# Mutating a minibinder against a Cro/C1-type helix-turn-helix protein

The binder covered a mostly helical surface where leucines and aromatic side chains lay among acidic and polar residues. This surface belonged to a Cro/C1-type helix-turn-helix DNA-binding protein from Sphingobacterium, and the sequence used may be one domain of it.

Target sequence: MKTSEELEEYQKNLVNFLKNKFCDPYKIDNKKVSRNMYAEKSDIGSSTLTRITEGLGYDVPLSTLFKLCKFEKISLADLFVEFENTNKDIK

Starting minibinder, 92 residues: MSPVEKAVHTLSRLLVALMKLASNVLNKAEREGAKGEGPSPEETREVLNYALDVAEKLFEYSVRKEPKAEKGLEAKYLAAKRFIERLLGRVN

Backbone model:
């Protein structure tokens, strides 16, 4: 049984990628801020940000990805491409 | 695996993930809507249309990176596009 395990591993890697890029540490305008401040400004729930930092295969909702990319002013497509390139380089 | 096969495989993985995320948007909206909660149909359509835009951009990027794979990439993109369009058709 490989497909279910592959999907779980993919989701775990994706959420860990998001954690490392945006949540460790949280930054606004290149300045470190608290999780609560980031949650307030991004319109993403503080509990959602906590789940991302836990890195336990949380299936981040598309609405959350939409808000994150909108707040950070980035393309989700570019984010996925970056994730794939980073994932290929992980040993 | 050839560069053409790798390009199609990479796009396929990204589009499958995107389709799962899009499907979850609609499933959650339907569950929460039954309780009088959750996003409006307009908000749900916005997020699903965003998913369509993402799928198109991923396809365009993939073709630029490996033009020889265009036929295989297009097949994957059109399948994902049709899937998300079916989800949009289910939004009230």
């Amino acid at each position: 049984m490989k497909t279910s395990e592959e999907l779980e591993e993919y989701q775990k890697n994706l959420v860990n990628f998001l954690k490392n890029k945006f949540c460790d540490p949280y930054k606004i305008d290149n300045k470190k801020v608290s999780r609560n401040m980031y949650a307030e400004k991004s319109d993403i729930g503080s509990s959602t940000l906590t789940r991302i930092t836990e890195g336990l295969g949380y299936d981040v909702p598309l609405s959350t990805l939409f808000k994150l990319c909108k707040f950070e002013k980035i393309s989700l497509a570019d984010l996925f491409v970056e994730f794939e390139n980073t994932n290929k380089d992980i040993k | 695996m050839s560069p053409v096969e790798k390009a199609v495989h990479t796009l396929s993985r990204l589009l499958v993930a995107l389709m799962k995320l899009a499907s979850n948007v609609l499933n959650k909206a339907e569950r929460e809507g039954a309780k009088g909660e959750g996003p409006s149909p307009e908000e749900t359509r916005e997020v699903l249309n965003y998913a369509l835009d993402v799928a198109e951009k991923l396809f365009e990027y993939s073709v630029r990176k490996e033009p020889k794979a265009e036929k295989g990439l297009e097949a994957k993109y059109l399948a994902a596009k049709r899937f998300i369009e079916r989800l949009l058709g289910r939004v009230n």

All structures and effects on binding were computed, not measured. Each mutant was made from and compared with the baseline, the best design up to that point.

## R to I at position 13

Binder R13, on helix 1, formed a salt bridge with target E84. Following its mutation to I, the binder was predicted to bind more weakly. The mutant could not be placed reliably, so loss of the charge pair was only a possible cause. The starting design remained the baseline.

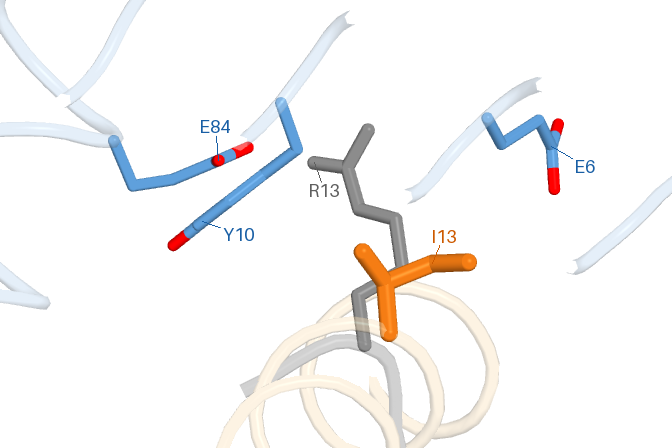
R to I at position 13, with the old side chain gray, the new one orange, and target E6, Y10 and E84 blue. Throughout, dashed lines are the polar contacts of just the one model drawn; some don't hold up in repeat predictions, and the text doesn't count them.

## L to F at position 14 and V to E at position 47

Binder L14 on helix 1 rested on target F80, and binder V47 on helix 2 against target L62. Owing to the mutations to F and E, the modelled complex weakened greatly, and both were dropped. No dependable structure emerged. Crowding by the ring or a charge beside leucine could have been responsible.

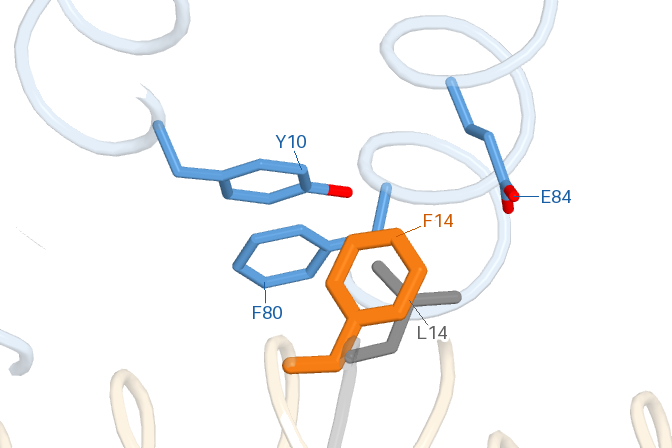
L to F at position 14, with target Y10, F80 and E84.

## L to F at position 18

The binder was changed by L to F at position 18, where helix 1 grazed target L62. What followed was a large predicted impairment, and L18 stayed. The binding geometry was uncertain, but the rigid ring may have lacked room.

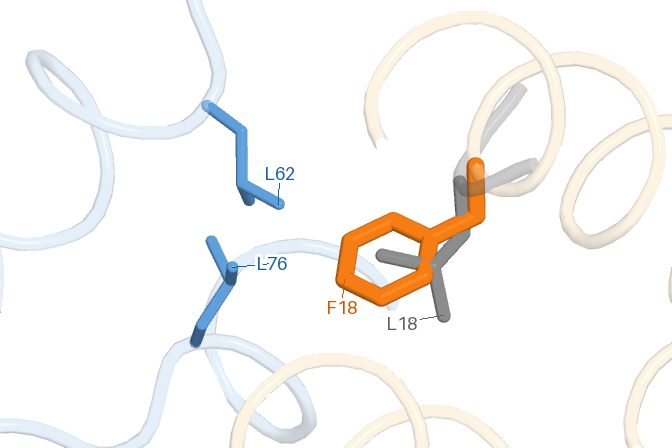
L to F at position 18, with target L62 and L76.

## L to A at position 14

Binder L14 lay against target F80. Following its mutation to A, the binder was predicted to bind far more strongly, and this mutant became the baseline. A14 only brushed target Y10, F80 and E84. A methyl group probably let helix 1 settle where leucine had been too bulky.

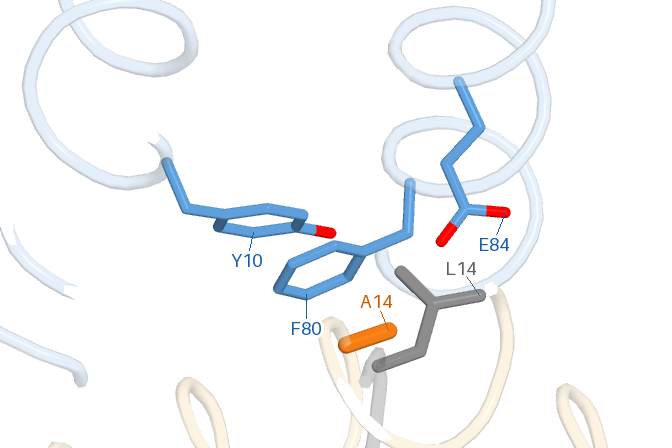
L to A at position 14, with target Y10, F80 and E84.

## V to I at position 47

Binder V47 contacted target L62. Owing to its mutation to I, the modelled complex strengthened, and I47 joined A14 in the baseline. Isoleucine kept target L62 and also reached F66, suggesting that its extra carbon filled a hydrophobic gap.

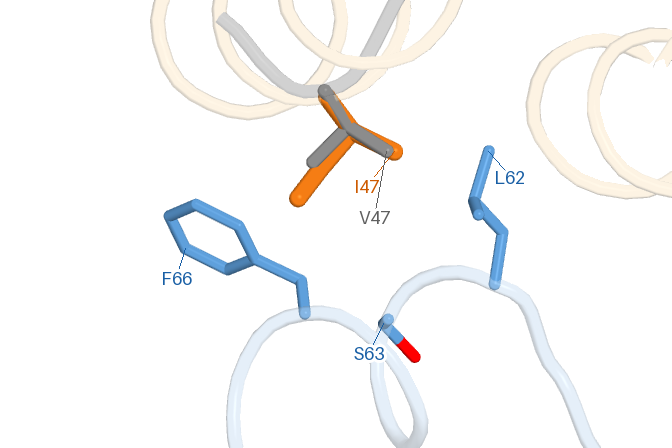
V to I at position 47, with target L62, S63 and F66.

## V to M at position 16

The binder was changed by V to M at position 16, where helix 1 met target L7. Predicted binding showed essentially no net effect, so V16 stayed. M16 skimmed target K2 and L7, while binder K20 gained packing against target Q11. These small shifts may have cancelled out.

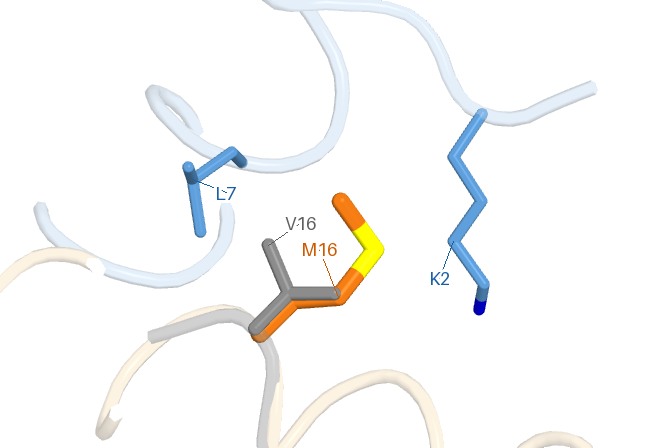
V to M at position 16, with target K2 and L7.

## T to R at position 10

Binder T10, on helix 1, sat against target E84. Following its mutation to R, predicted binding was weaker, and T10 was kept. R10 retained the packing and added a salt bridge to target E84 and a hydrogen bond to N85, but binder L58 lost target F80. The polar gains perhaps failed to repay that hydrophobic loss.

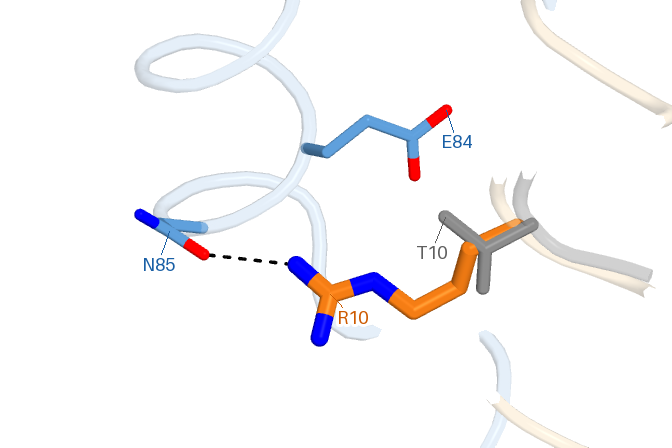
T to R at position 10, with target E84 and N85.

## V to F at position 54

Binder V54, on helix 2, nestled among target L76, A77 and F80. Owing to its mutation to F, the computed complex weakened sharply, and the baseline stood. No trustworthy arrangement was found. A site that suited valine was probably too tight for a ring.

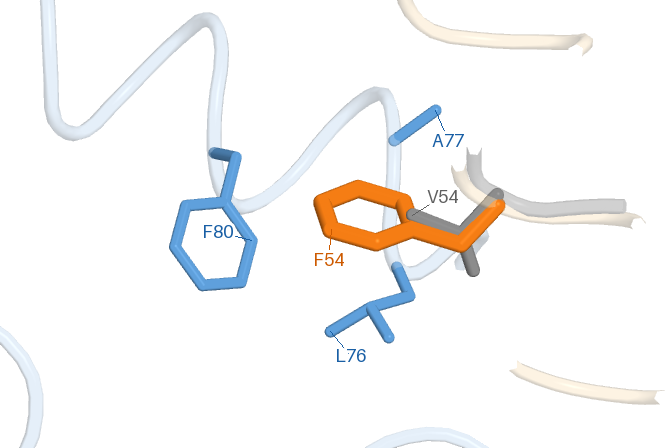
V to F at position 54, with target L76, A77 and F80.

## V to I at position 25

The binder was changed by V to I at position 25, where helix 1 leaned on target L62. A severe impairment of predicted binding followed, and the mutant was set aside. Although larger, I25 made only faint contact with target L62 and S63, so its branched shape may have fitted poorly.

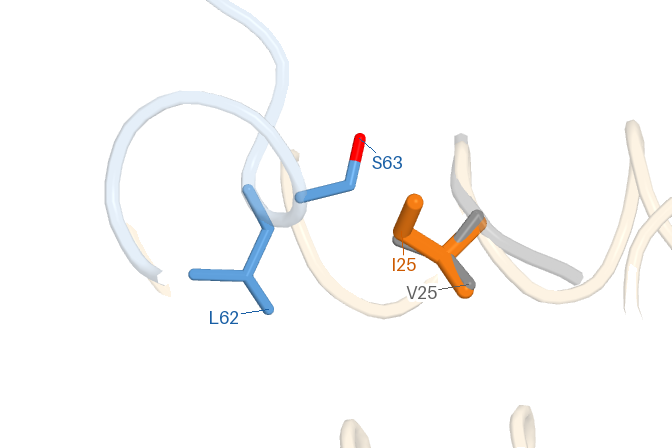
V to I at position 25, with target L62 and S63.

## L to M at position 58

Binder L58, on helix 2, pressed against target A77 and F80. Following its mutation to M, the binder was expected to bind much more weakly, so L58 remained. M58 touched the same residues, and the contacts did not explain the drop.

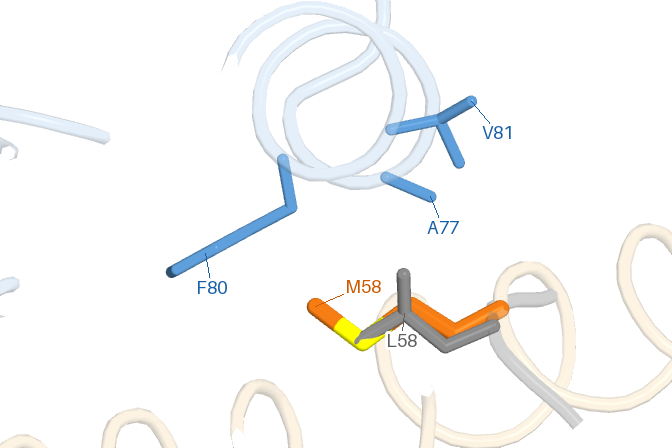
L to M at position 58, with target A77, F80 and V81.

## R to N at position 13

In this baseline, binder R13 lay along target E6 and Y10 and formed a salt bridge with E84. Owing to its mutation to N, the modelled complex weakened greatly, and N13 was rejected. It retained only target Y10. Binder H9 also lost its hydrogen bond to target E6, and binder K57 its contact with target A77. A short polar side chain apparently covered this patch poorly.

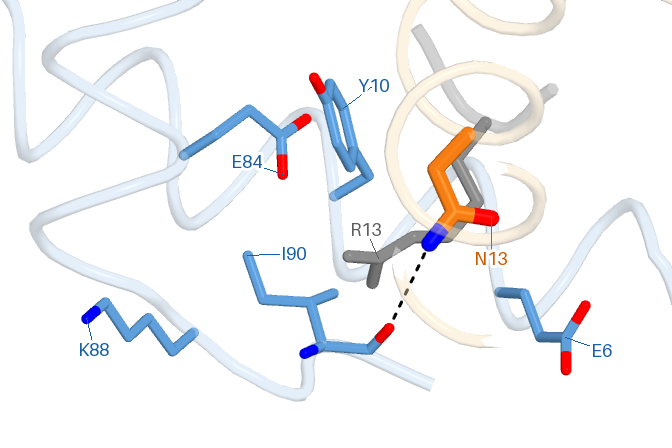
R to N at position 13, with target E6, Y10, E84, K88 and I90.

## K to I at position 20

The binder was changed by K to I at position 20 on helix 1, where lysine touched target L7, hydrogen-bonded to Q11 and formed a salt bridge with D59. The predicted impairment was large, and K20 stayed. I20 kept only target L7, and binder R13, V16 and K57 lost target E6, L7 and A77, respectively. The charged tip of lysine probably helped hold the helix in place.

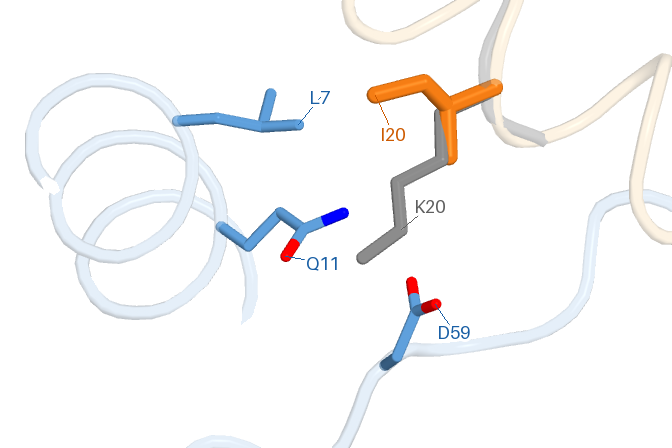
K to I at position 20, with target L7, Q11 and D59.

## V to W at position 16

Binder V16 rested on target L7. Following its mutation to W, the binder was predicted to bind more weakly, and the baseline held. W16 reached target T3 and L7, while binder K20 shifted its packing from target L7 to Q11. The bulky ring may have displaced its neighbor.

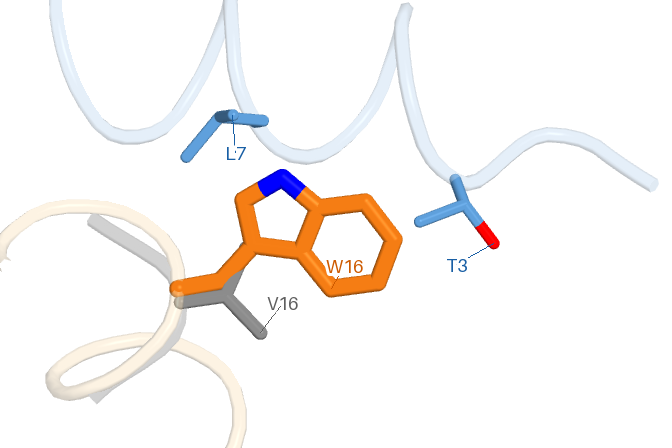
V to W at position 16, with target T3 and L7.

## V to F at position 25 and Y to A at position 50

Binder V25 contacted target L62, and binder Y50, on helix 2, covered target F66 and L76. Owing to the mutations to F and A, the computed complex weakened severely, and neither was kept. The mutant had no reliable placement. Removing the tyrosine ring plausibly left a hollow, but this pair could not separate the two effects.

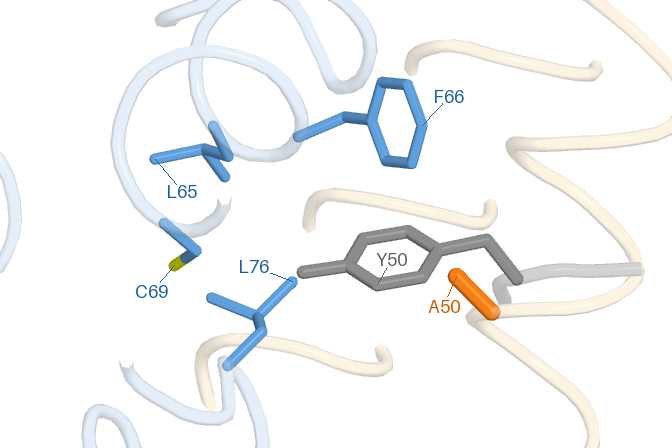
Y to A at position 50, laid onto the earlier design's pose, with target L65, F66, C69 and L76.

## R to I at position 13, with A14 and I47 present

The updated binder was changed by R to I at position 13, replacing the arginine that touched target E6 and Y10 and paired with E84. Predicted binding was about the same, so the baseline stood.

I13 kept target E6 and Y10 without the salt bridge. Binder H9, A14 and L58 gained packing with target E6, Y10 and V81, respectively. Binder T10 and K20 lost target E84 and L7, and binder N24 lost its hydrogen bond to target D59. This mutation had hurt the starting design, so its cost seemed to depend on the surrounding residues.

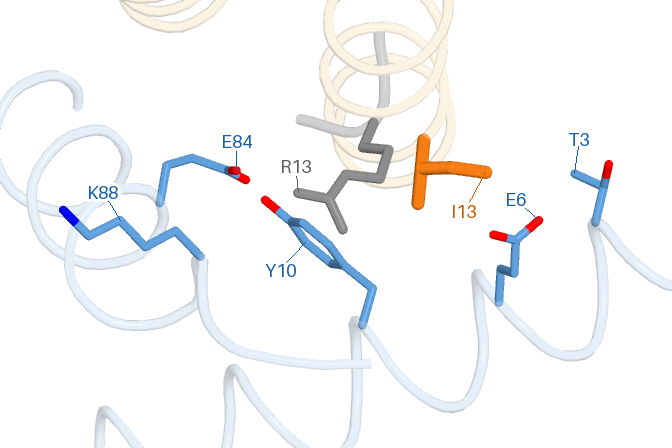
R to I at position 13, with target T3, E6, Y10, E84 and K88.

## V to A at position 16

Binder V16 sat against target L7. Following its mutation to A, the binder was predicted to bind about as strongly as before, and V16 was retained. A16 scarcely reached target L7, while binder K20 gained packing with target Q11. Position 16 appeared to contribute little.

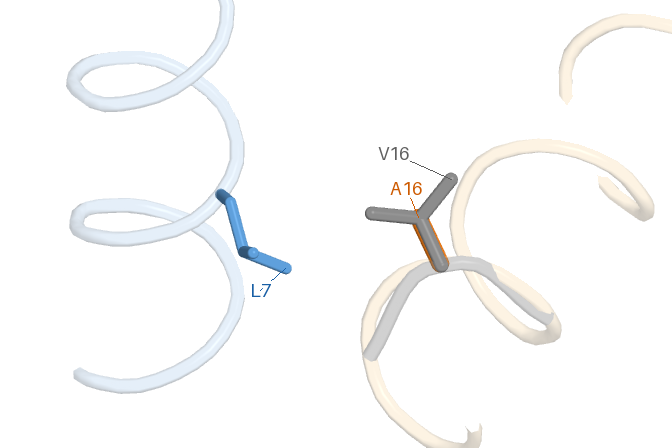
V to A at position 16, with target L7.

## L to F at position 58

Binder L58 contacted target A77 and F80. Owing to its mutation to F, the modelled complex weakened greatly, and the mutant was discarded. Its geometry was unresolved. Since methionine had also fared badly, leucine's shape probably mattered beyond its hydrophobicity.

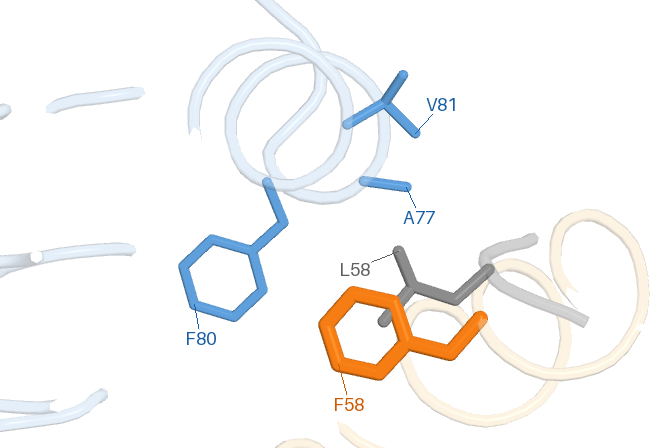
L to F at position 58, with target A77, F80 and V81.

## A to V at position 14 and N to R at position 24

The binder was changed on helix 1 by A to V at position 14, which had brushed target Y10, F80 and E84, and N to R at position 24, which had hydrogen-bonded to target D59. A large predicted impairment followed, and both were dropped.

V14 pressed on target F80 and E84, and R24 lay against target D59 in a salt bridge. However, binder H9 lost its hydrogen bond to target E6, and binder R13 and V16 their packing with target E6 and L7. Renewed bulk at position 14 may have lifted the helix, though neither mutation was tested alone.

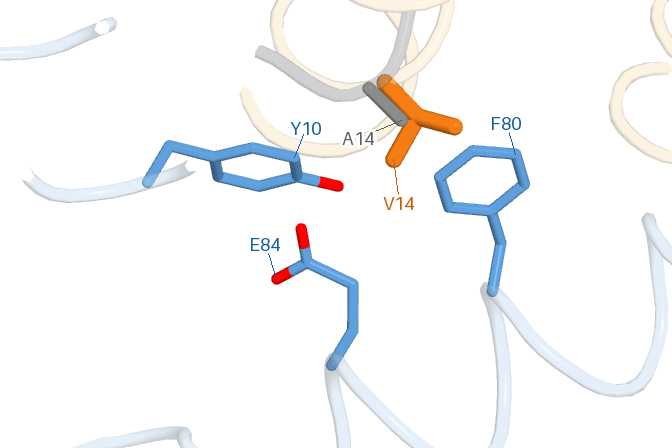
A to V at position 14, with target Y10, F80 and E84.

## R to I at position 13 and V to F at position 25

Binder R13 touched target E6 and Y10 and paired with E84, while binder V25 met target L62. Following the mutations to I and F, the binder was predicted to bind more strongly, and both entered the baseline.

I13 kept target E6 and Y10, and F25 spread over target L62 and S63. Binder H9, A14 and L58 again gained packing with target E6, Y10 and V81, while binder T10, K20 and L21 lost target E84, L7 and L62. Because I13 alone had been neutral in this background, the broad ring of F25 likely supplied the gain, at least alongside I13.

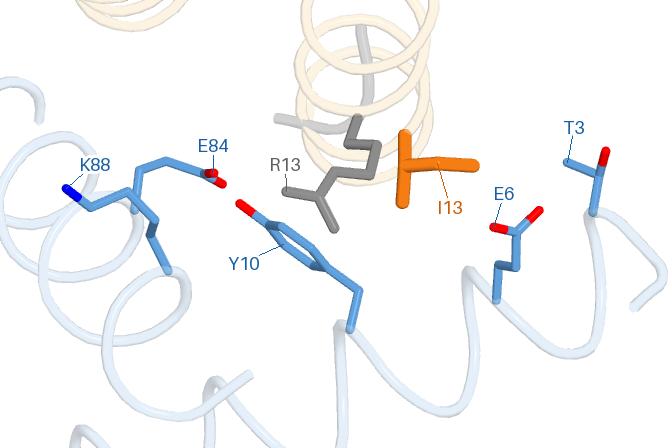
R to I at position 13, with target T3, E6, Y10, E84 and K88.

## The final design and the target's preferences

The best design carried I13, A14, F25 and I47. It was predicted to bind far better than the start, with a confidently modelled interface.

Final sequence: MSPVEKAVHTLSIALVALMKLASNFLNKAEREGAKGEGPSPEETREILNYALDVAEKLFEYSVRKEPKAEKGLEAKYLAAKRFIERLLGRVN

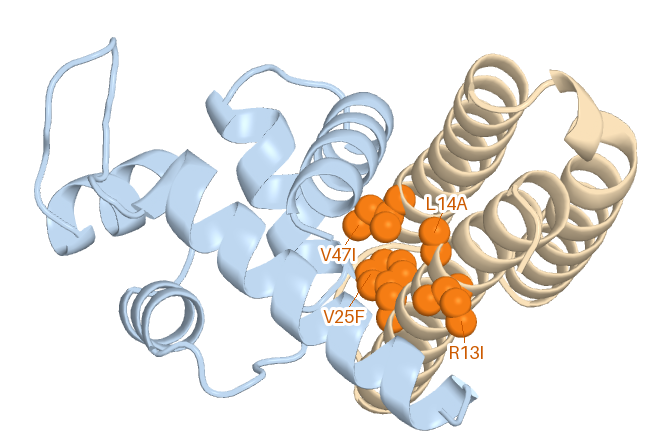
The final complex, with the target pale blue, the binder pale orange, and side chains that differ from the start as orange spheres.

On binder helix 1, the predictions favored a very small residue at position 14, facing target Y10 and F80. Position 13 accepted arginine or, in the later background, isoleucine against target E6 and Y10. With I13, phenylalanine suited position 25 over target L62 and S63. Lysine was preferred at position 20, near target Q11 and D59, while position 16 tolerated alanine, valine or methionine.

On binder helix 2, they favored closely fitted hydrophobic residues: I47 against target L62 and F66, V54 among target L76, A77 and F80, and L58 beside target F80. Binder Y50 over target F66 was probably worth keeping too.

The predictions argued against leucine at binder position 14, phenylalanine at 18, 54 or 58, methionine at 58, tryptophan at 16, asparagine at 13, arginine at 10, and isoleucine at 20 or 25. Overall, they favored side chains shaped to their sites over salt bridges added at the expense of packing.